Designing a minibinder against a Brevibacterium pyrophosphohydrolase

The starting design is a helical minibinder of 69 residues, and it has no reliably predicted way of sitting on its target, a nucleoside triphosphate pyrophosphohydrolase family protein from Brevibacterium. All structures here, like all gains, losses and ties, are computed estimates rather than measurements.

Target sequence: MSKATDVREFMTACEQPVREQPTVISDVEKWERFCMLTEEFSEHKQALTALKQANENHSPSGIKDAMTELADSLVDMVYIILGTAHAYGLDFDELWGAVHRNNLTKIDPETGLVLKVNGKVQKPEGYVPVDLRSLIYPPKH

Starting binder sequence: RRKKRSEKMEEVAKRVEEILKKVPPDASPSEILDIFFDLYAELIDEFDLDSEEISELREAFADILRKLE

Folding the sequences together gives this model.
Amino acid sequence: MSKATDVREFMTACEQPVREQPTVISDVEKWERFCMLTEEFSEHKQALTALKQANENHSPSGIKDAMTELADSLVDMVYIILGTAHAYGLDFDELWGAVHRNNLTKIDPETGLVLKVNGKVQKPEGYVPVDLRSLIYPPKH
Amino acid sequence: RRKKRSEKMEEVAKRVEEILKKVPPDASPSEILDIFFDLYAELIDEFDLDSEEISELREAFADILRKLE
């Protein structure tokens, strides 16, 4: 059971649009999805401010409250991102898997670490970038 | 003082009206949506909007977009 499947279940119960194919959604729906994420990102920023204040005040209960708000904002942003993928008809699990497997190809098999030079990730010999377009719009034969 | 919420939202509406008057009359719905993307966060921060006021702003912009569809 993936997180994307969990979100689809709730969206279906809310009668929110879930599409089965890549769809250019309406400007109103783009706006609504943008607002959901923007508002939750604002809540994340508020949690960071609260955490800073609680830490400066040496308030253990304030720190716990702010960490709770921070955690809630992270989960809610992911929930909204997955819902937005469903609204556009994007198979998030497939896209995630492709991106994740591609990121793992950057790991040096000798060290088990990603090579960095001057703090920047270096790509191994023969690295192939992920092709999300072909996943979203597979070619016909 | 008791109507400060109502006066704040009137000022927000005036700000939005002033910005929209500067938009060319043949602007596409997509161009207006781009303006809304930039303006939304700015208005929330500038006027210190609460959740109910934010919901009103969101729906007002949605209504404008619906009329353009």

Each round makes one or more replacements in the working design, the best binder so far, and is judged against it.

Round 1. With the starting placement uncertain, binder residues P29 and A41 in helix 2 and S51 in helix 3 have no assignable partners. What does P29S+A41L+S51R do?

Prediction: The variant is a far better predicted binder and becomes the working design. S29 hydrogen-bonds to target D27, L41 rests against target F34, and R51 forms a salt bridge with target E43. Each suits its partner chemically, but their contributions cannot be separated here.

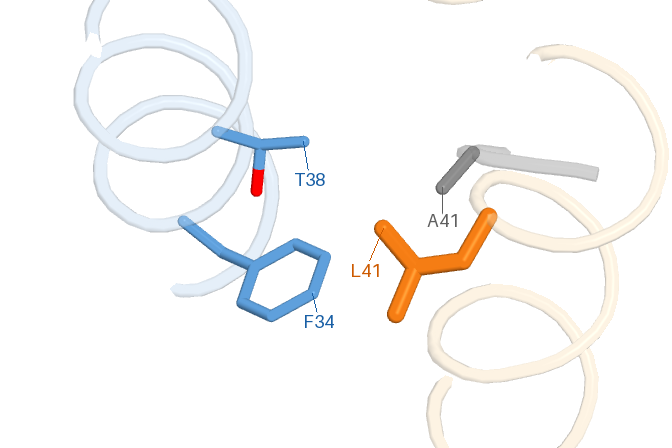
A41L beside target F34 and T38, with the old side chain gray, the new one orange and target residues blue. Dashes in these pictures mark polar contacts in a single prediction; a bond that most other predictions lack is treated as absent in the text.

Round 2. In binder helix 3, R58 pairs with target E39, lies against target C35 and makes a backbone hydrogen bond to target W31. What follows from R58A?

Prediction: The modelled interface improves, and R58A is kept. Alanine retains the W31 and C35 contacts, while target E39 loses the salt bridge and its contacts with binder Y40 and I54. These losses do not explain the gain; perhaps a small residue fits more easily so near the target helix.

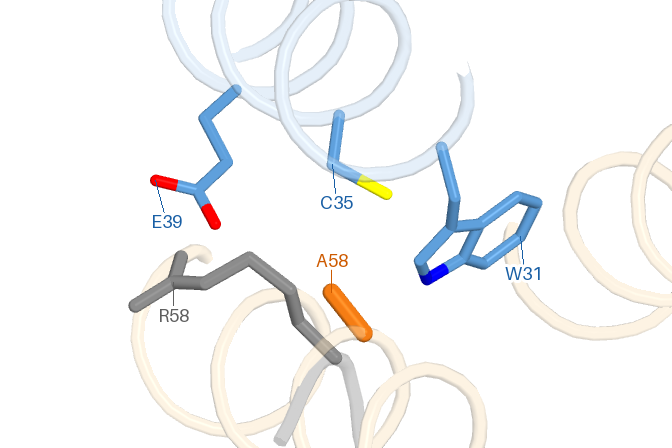
R58A with target W31, C35 and E39.

Round 3. Binder S55, in helix 3, only grazes target E39. How does S55R fare?

Prediction: Predicted binding is about the same, so S55 stays. Arginine lies against E39 and forms a salt bridge, whose benefit may be offset by the cost of stripping water from the charges.

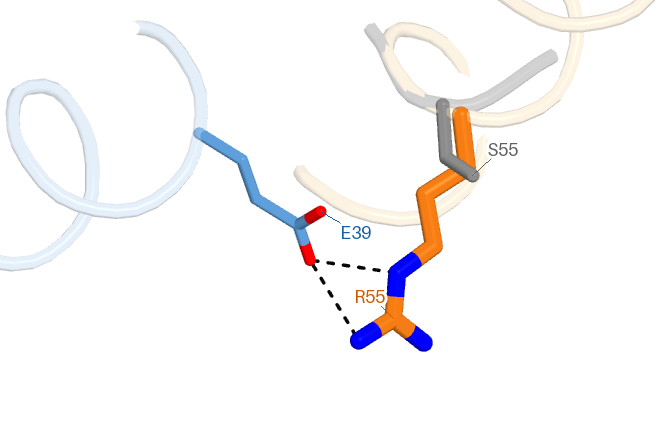
S55R beside target E39.

Round 4. Binder Y40, in helix 2, covers target W31, F34, C35 and T38. Its neighbour L41 meets target F34, and the binder's terminal E69 meets target V28. What comes of Y40N+L41R+E69D?

Prediction: The modelled interface deteriorates sharply, and the set is dropped. N40 holds only W31, R41 has no stable partner, and D69 merely brushes target S26 and V28. Lost nonpolar packing probably outweighs a new hydrogen bond from binder S55 to target E39, though no single replacement can be blamed.

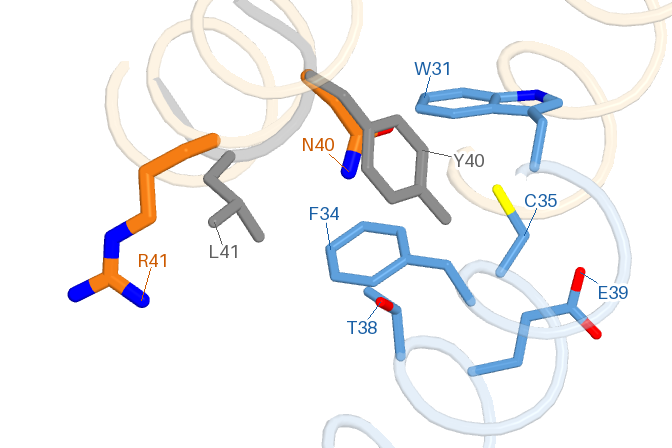
Y40N+L41R with target W31, F34, C35, T38 and E39.

Round 5. Binder L41 sits against the ring of target F34. What happens with L41Q alone?

Prediction: This is a poorer predicted binder, so leucine remains. Glutamine, like arginine before it, finds no lasting contact with the target, suggesting that F34 needs a hydrophobic partner here.

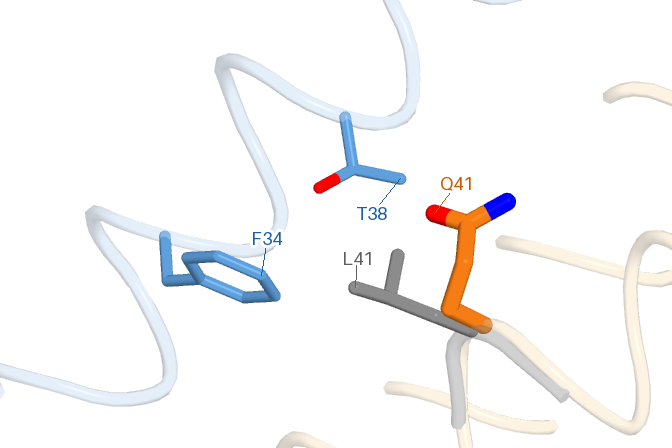
L41Q near target F34 and T38.

Round 6. Binder F37, in helix 2, contacts target W31 and F34. What is the effect of F37M?

Prediction: F37M gives a better predicted binder and is carried forward. Methionine touches the same residues, while binder L65 loses contact with target V28. The contacts offer no clear explanation, although a flexible chain may fit the target's rings better than a rigid one.

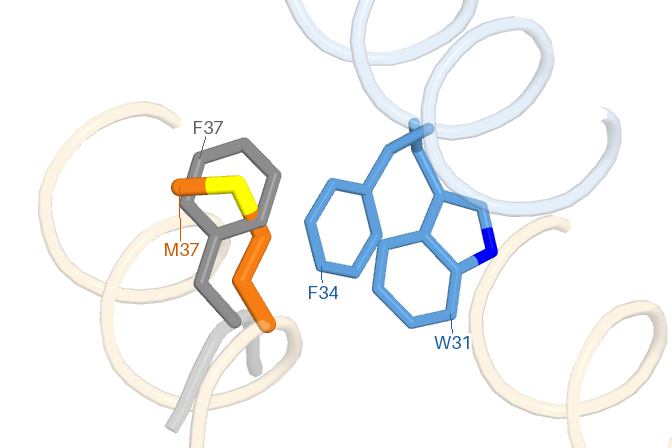
F37M with target W31 and F34.

Round 7. Binder L33, in helix 2, nestles against target D27, K30 and W31. How does L33A compare?

Prediction: The variant is a much poorer predicted binder and is discarded. Alanine loses W31 and scarcely reaches D27 and K30. Binder M37 picks up K30, but apparently cannot make up for leucine's missing bulk.

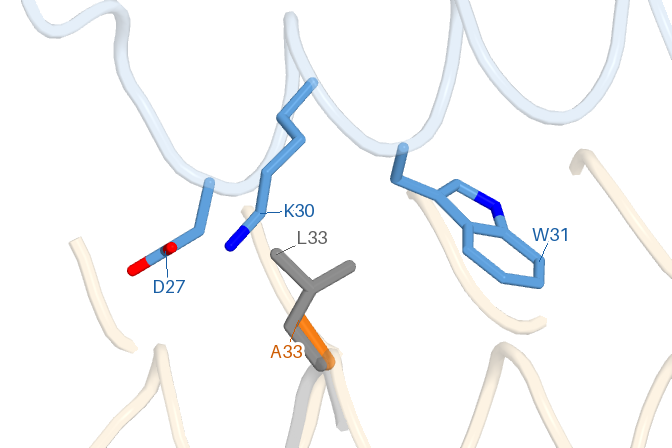
L33A with target D27, K30 and W31.

Round 8. Binder I44, in helix 2, skims target T38 and S42. In binder helix 3, R51 pairs with target E43 and A62 grazes target W31. What does I44Y+R51N+A62E do?

Prediction: The modelled interface deteriorates, and none is kept. Y44 presses on T38 and S42 and hydrogen-bonds to the latter, but N51 loses the salt bridge, and E62 lies against target W31 and E32, bringing negative charges together. A worse charge match is a plausible cause, though the effects are not isolated.

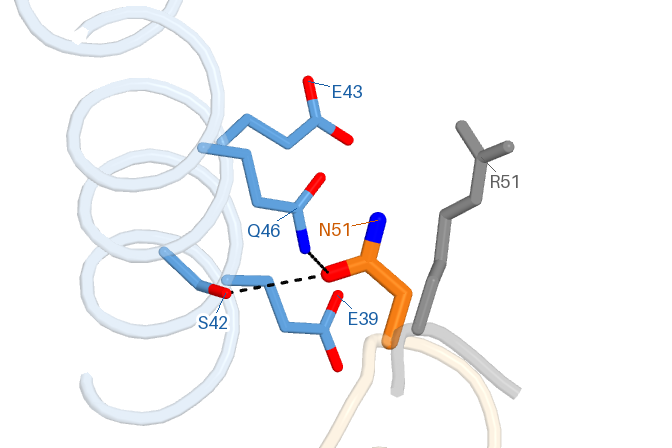
R51N with target E39, S42, E43 and Q46.

Round 9. Binder F61, in helix 3, leans on target W31. What results from F61Y?

Prediction: Predicted binding is far poorer, so F61 stays. Tyrosine still meets W31, and binder L65 regains target V28, so the contacts do not account for the drop. The added hydroxyl may be buried without a hydrogen-bond partner.

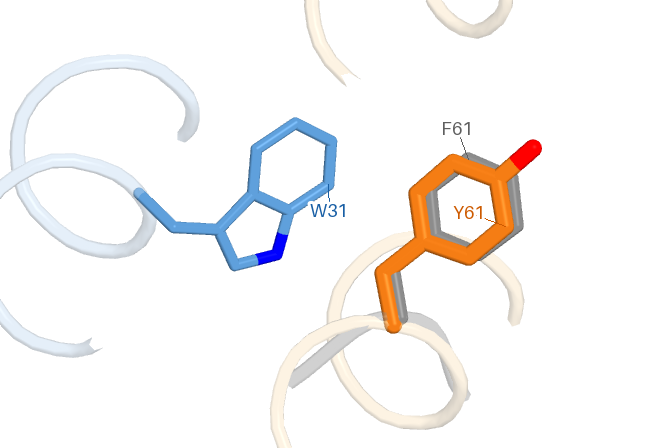
F61Y beside target W31.

Round 10. Binder I54, in helix 3, lies against target E39 in the working design. How does I54M fare?

Prediction: The modelled interface improves, and M54 joins the working design. It spans target T38, E39 and S42, while binder R51 adds salt bridges to target E39 and E40. The longer, unbranched chain may both fill this surface and let R51 settle among the glutamates.

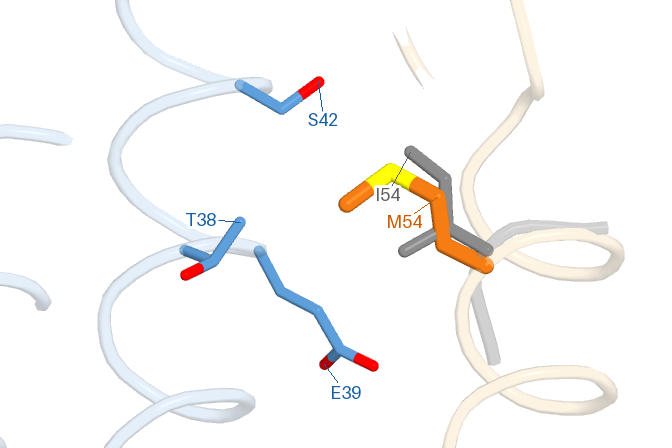
I54M with target T38, E39 and S42.

Round 11. Binder L65, in helix 3, touches target W31. What follows from L65I?

Prediction: The two designs are about level as predicted binders, and L65 is retained. Isoleucine reaches target D27 and V28 as well as W31. Binder D45 also pairs with target K45, and binder E69 meets D27, yet these extra contacts bring no evident advantage.

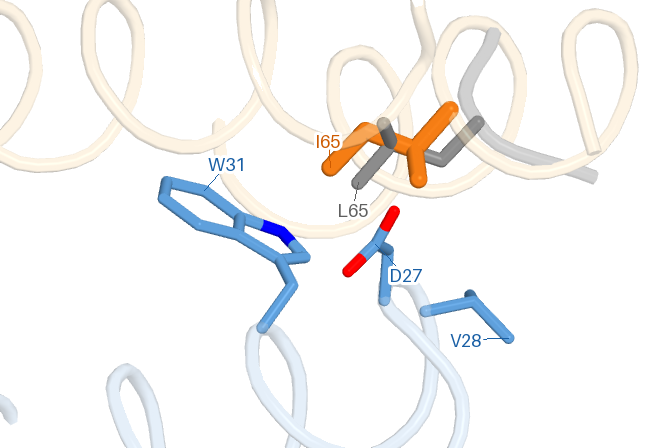
L65I with target D27, V28 and W31.

Round 12. Binder S29 sits against target D27 and hydrogen-bonds to it. What does S29N do?

Prediction: A poorer predicted binder results, so serine stays. Asparagine only brushes D27, and binder S30 loses its backbone hydrogen bond to that residue, although binder D45 gains a salt bridge to target K45. Serine's small size probably lets D27 approach both hydroxyl and backbone.

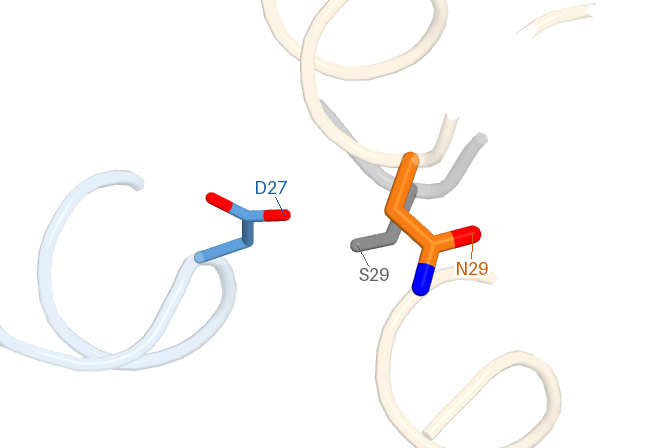
S29N beside target D27.

Round 13. Binder D45, in helix 2, has only glancing contact with target K45. What is the effect of D45E?

Prediction: The modelled interface is about as good as before, and D45 remains. The longer glutamate forms a salt bridge with K45, but such a pair at the interface rim may be worth little in competition with water.

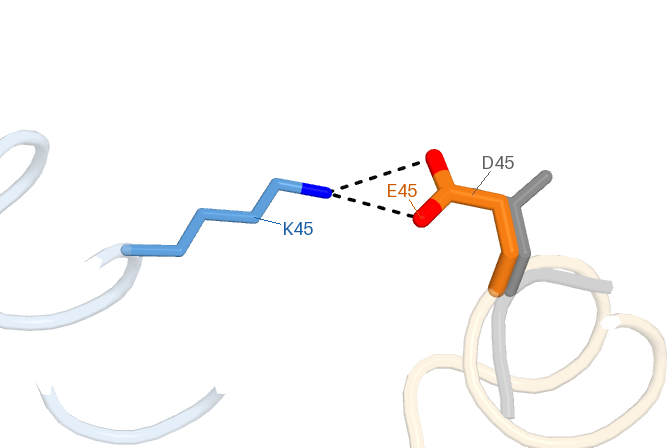
D45E beside target K45.

Round 14. Binder A62 just reaches target W31. How does A62K compare?

Prediction: Predicted binding hardly changes, and lysine is not adopted. It lies along target V28, W31 and E32 and forms a salt bridge with E32, while binder R66 loses its own hold on V28 and E32. One positive residue seems simply to take over from another.

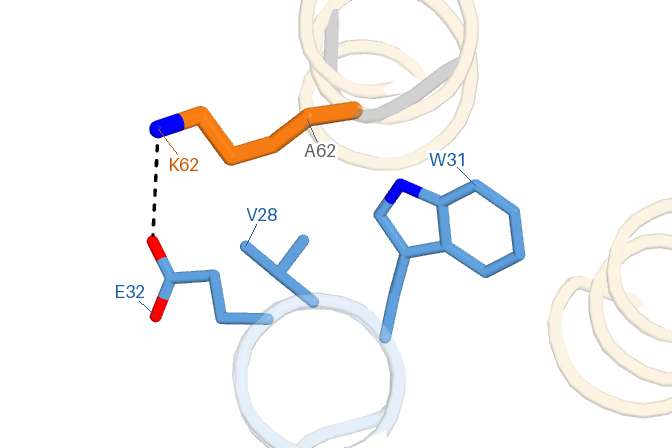
A62K with target V28, W31 and E32.

Round 15. Binder S30, in helix 2, makes a backbone hydrogen bond to target D27, while binder F61 and L65 both contact target W31. What comes of S30K+F61M+L65A?

Prediction: The modelled interface deteriorates greatly, and the working design stands. K30 touches D27 without the hydrogen bond, M61 still meets W31, and A65 only skims target V28. Binder L33 and E69 also lose target K30 and V28, respectively. Thinner packing around W31 and the missing bond may both contribute.

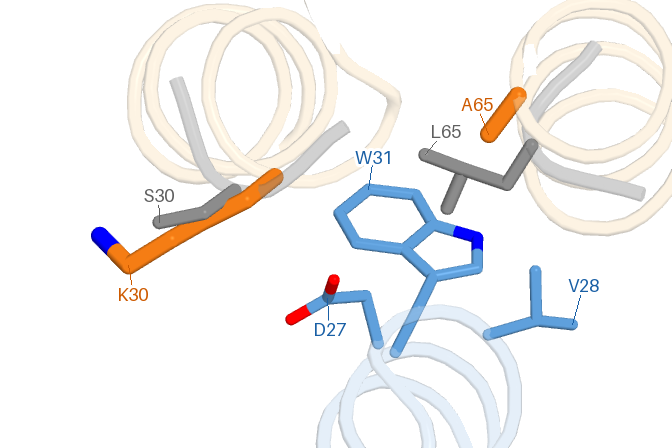
S30K+L65A with target D27, V28 and W31.

Round 16. Binder L20, in helix 1, has no persistent contact with the target. What happens with L20M?

Prediction: The variant is a comparable predicted binder and is set aside. Binder D45 gains a salt bridge to target K45, but methionine itself remains away from the target, which probably explains the tie.

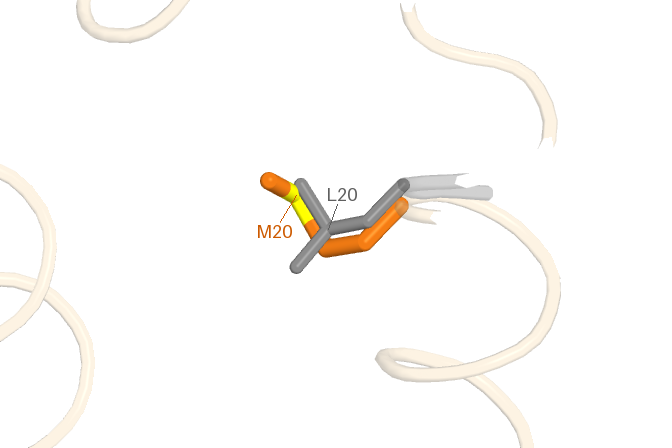
L20M, with no target residue near enough to be drawn.

Round 17. Binder F36, in helix 2, rests on target W31, binder R51 pairs with target E39, E40 and E43, and binder E69 touches target V28. What does F36R+R51M+E69I do?

Prediction: This is a far poorer predicted binder, and it is not kept. It can no longer be placed reliably on the target, so no new contacts can be assigned. Putting a charge beside W31 and removing one from the glutamate cluster are both plausible causes, and a role for E69I cannot be excluded.

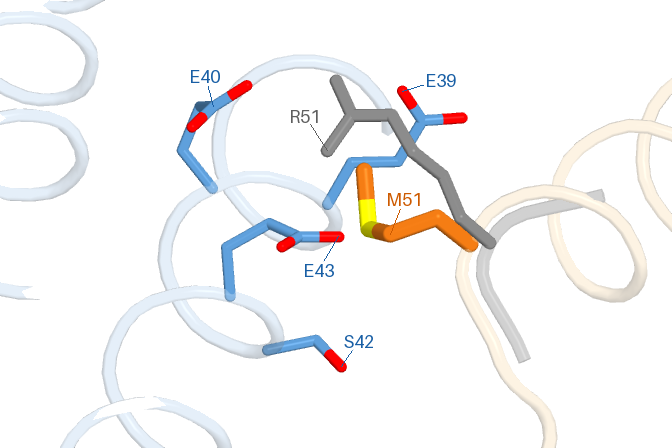
R51M with target E39, E40, S42 and E43, the variant superimposed on the earlier design's pose.

Round 18. Binder I44 now makes only light contact with target T38. How does I44V fare?

Prediction: The modelled interface neither improves nor deteriorates appreciably, so I44 stays. The shorter valine has no regular target partner, suggesting that the light contact contributes little.

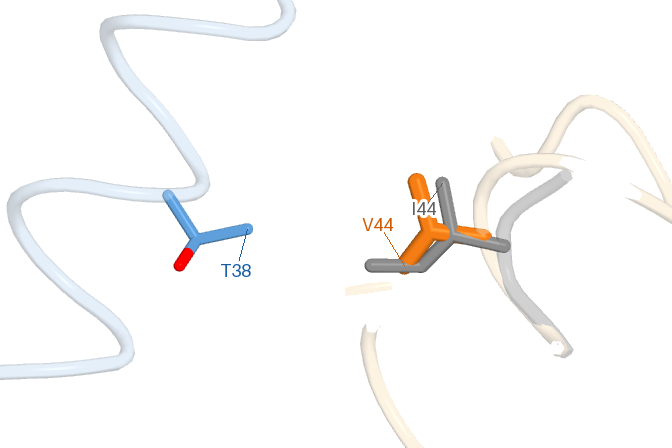
I44V near target T38.

Round 19. Binder R51 lies against target E43 and forms salt bridges with target E39, E40 and E43. What follows from R51K?

Prediction: Predicted binding is essentially unchanged, and arginine remains. Lysine keeps the E43 salt bridge and rests against E39. Positive charge may matter more here than the exact pairing.

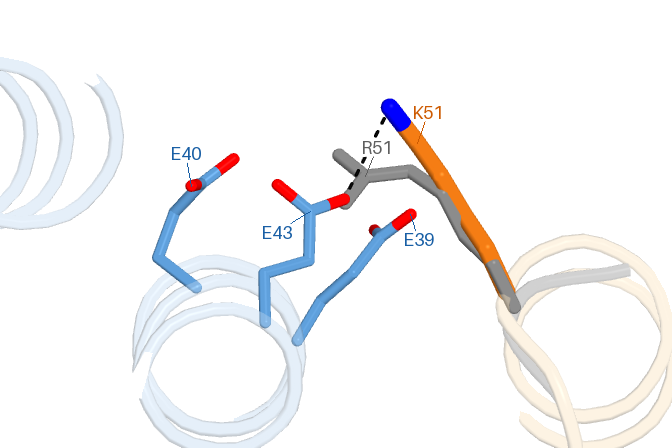
R51K with target E39, E40 and E43.

The best design overall is the working design from round 10, carrying P29S+F37M+A41L+S51R+I54M+R58A. It is a far better predicted binder than the start, with helices 2 and 3 confidently placed against the helical stretch of the target from D27 to E43.

Final binder sequence: RRKKRSEKMEEVAKRVEEILKKVPPDASSSEILDIFMDLYLELIDEFDLDREEMSELAEAFADILRKLE

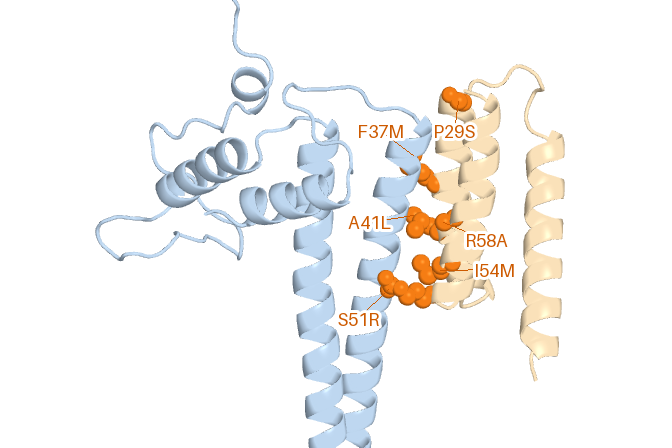
The whole final complex, with the target pale blue, the binder pale orange and side chains that differ from the start as orange spheres.

The predictions favor a hydrophobic cradle around target W31 and F34, built from binder L33, F36, M37, Y40, L41, F61 and L65. Single replacements support leucine's bulk at 33, methionine over phenylalanine at 37, a nonpolar chain at 41 and a ring without a hydroxyl at 61, while 65 accepts leucine or isoleucine. The case for F36 and Y40 rests on their contacts and on combined replacements. Nearby, alanine is preferred to arginine at binder 58, against target C35, and methionine to isoleucine at binder 54, across target T38, E39 and S42.

Around this core, the predictions favor a small hydrogen-bonding serine at binder 29, which shares target D27 with the backbone of binder S30, and arginine or lysine at binder 51, facing the target's glutamates around E43. Binder R66 supplies a positive partner for target E32 and, with binder E69, covers target V28.

They disfavor trimming binder L33, making the cradle more polar and swapping binder S29 for the larger asparagine, and probably also removing the charge at binder 51 or placing an acid beside target E32. Extra salt bridges from binder 45, 55 or 62 bring no predicted gain, so the fit of the core appears to matter more than adding contacts around it.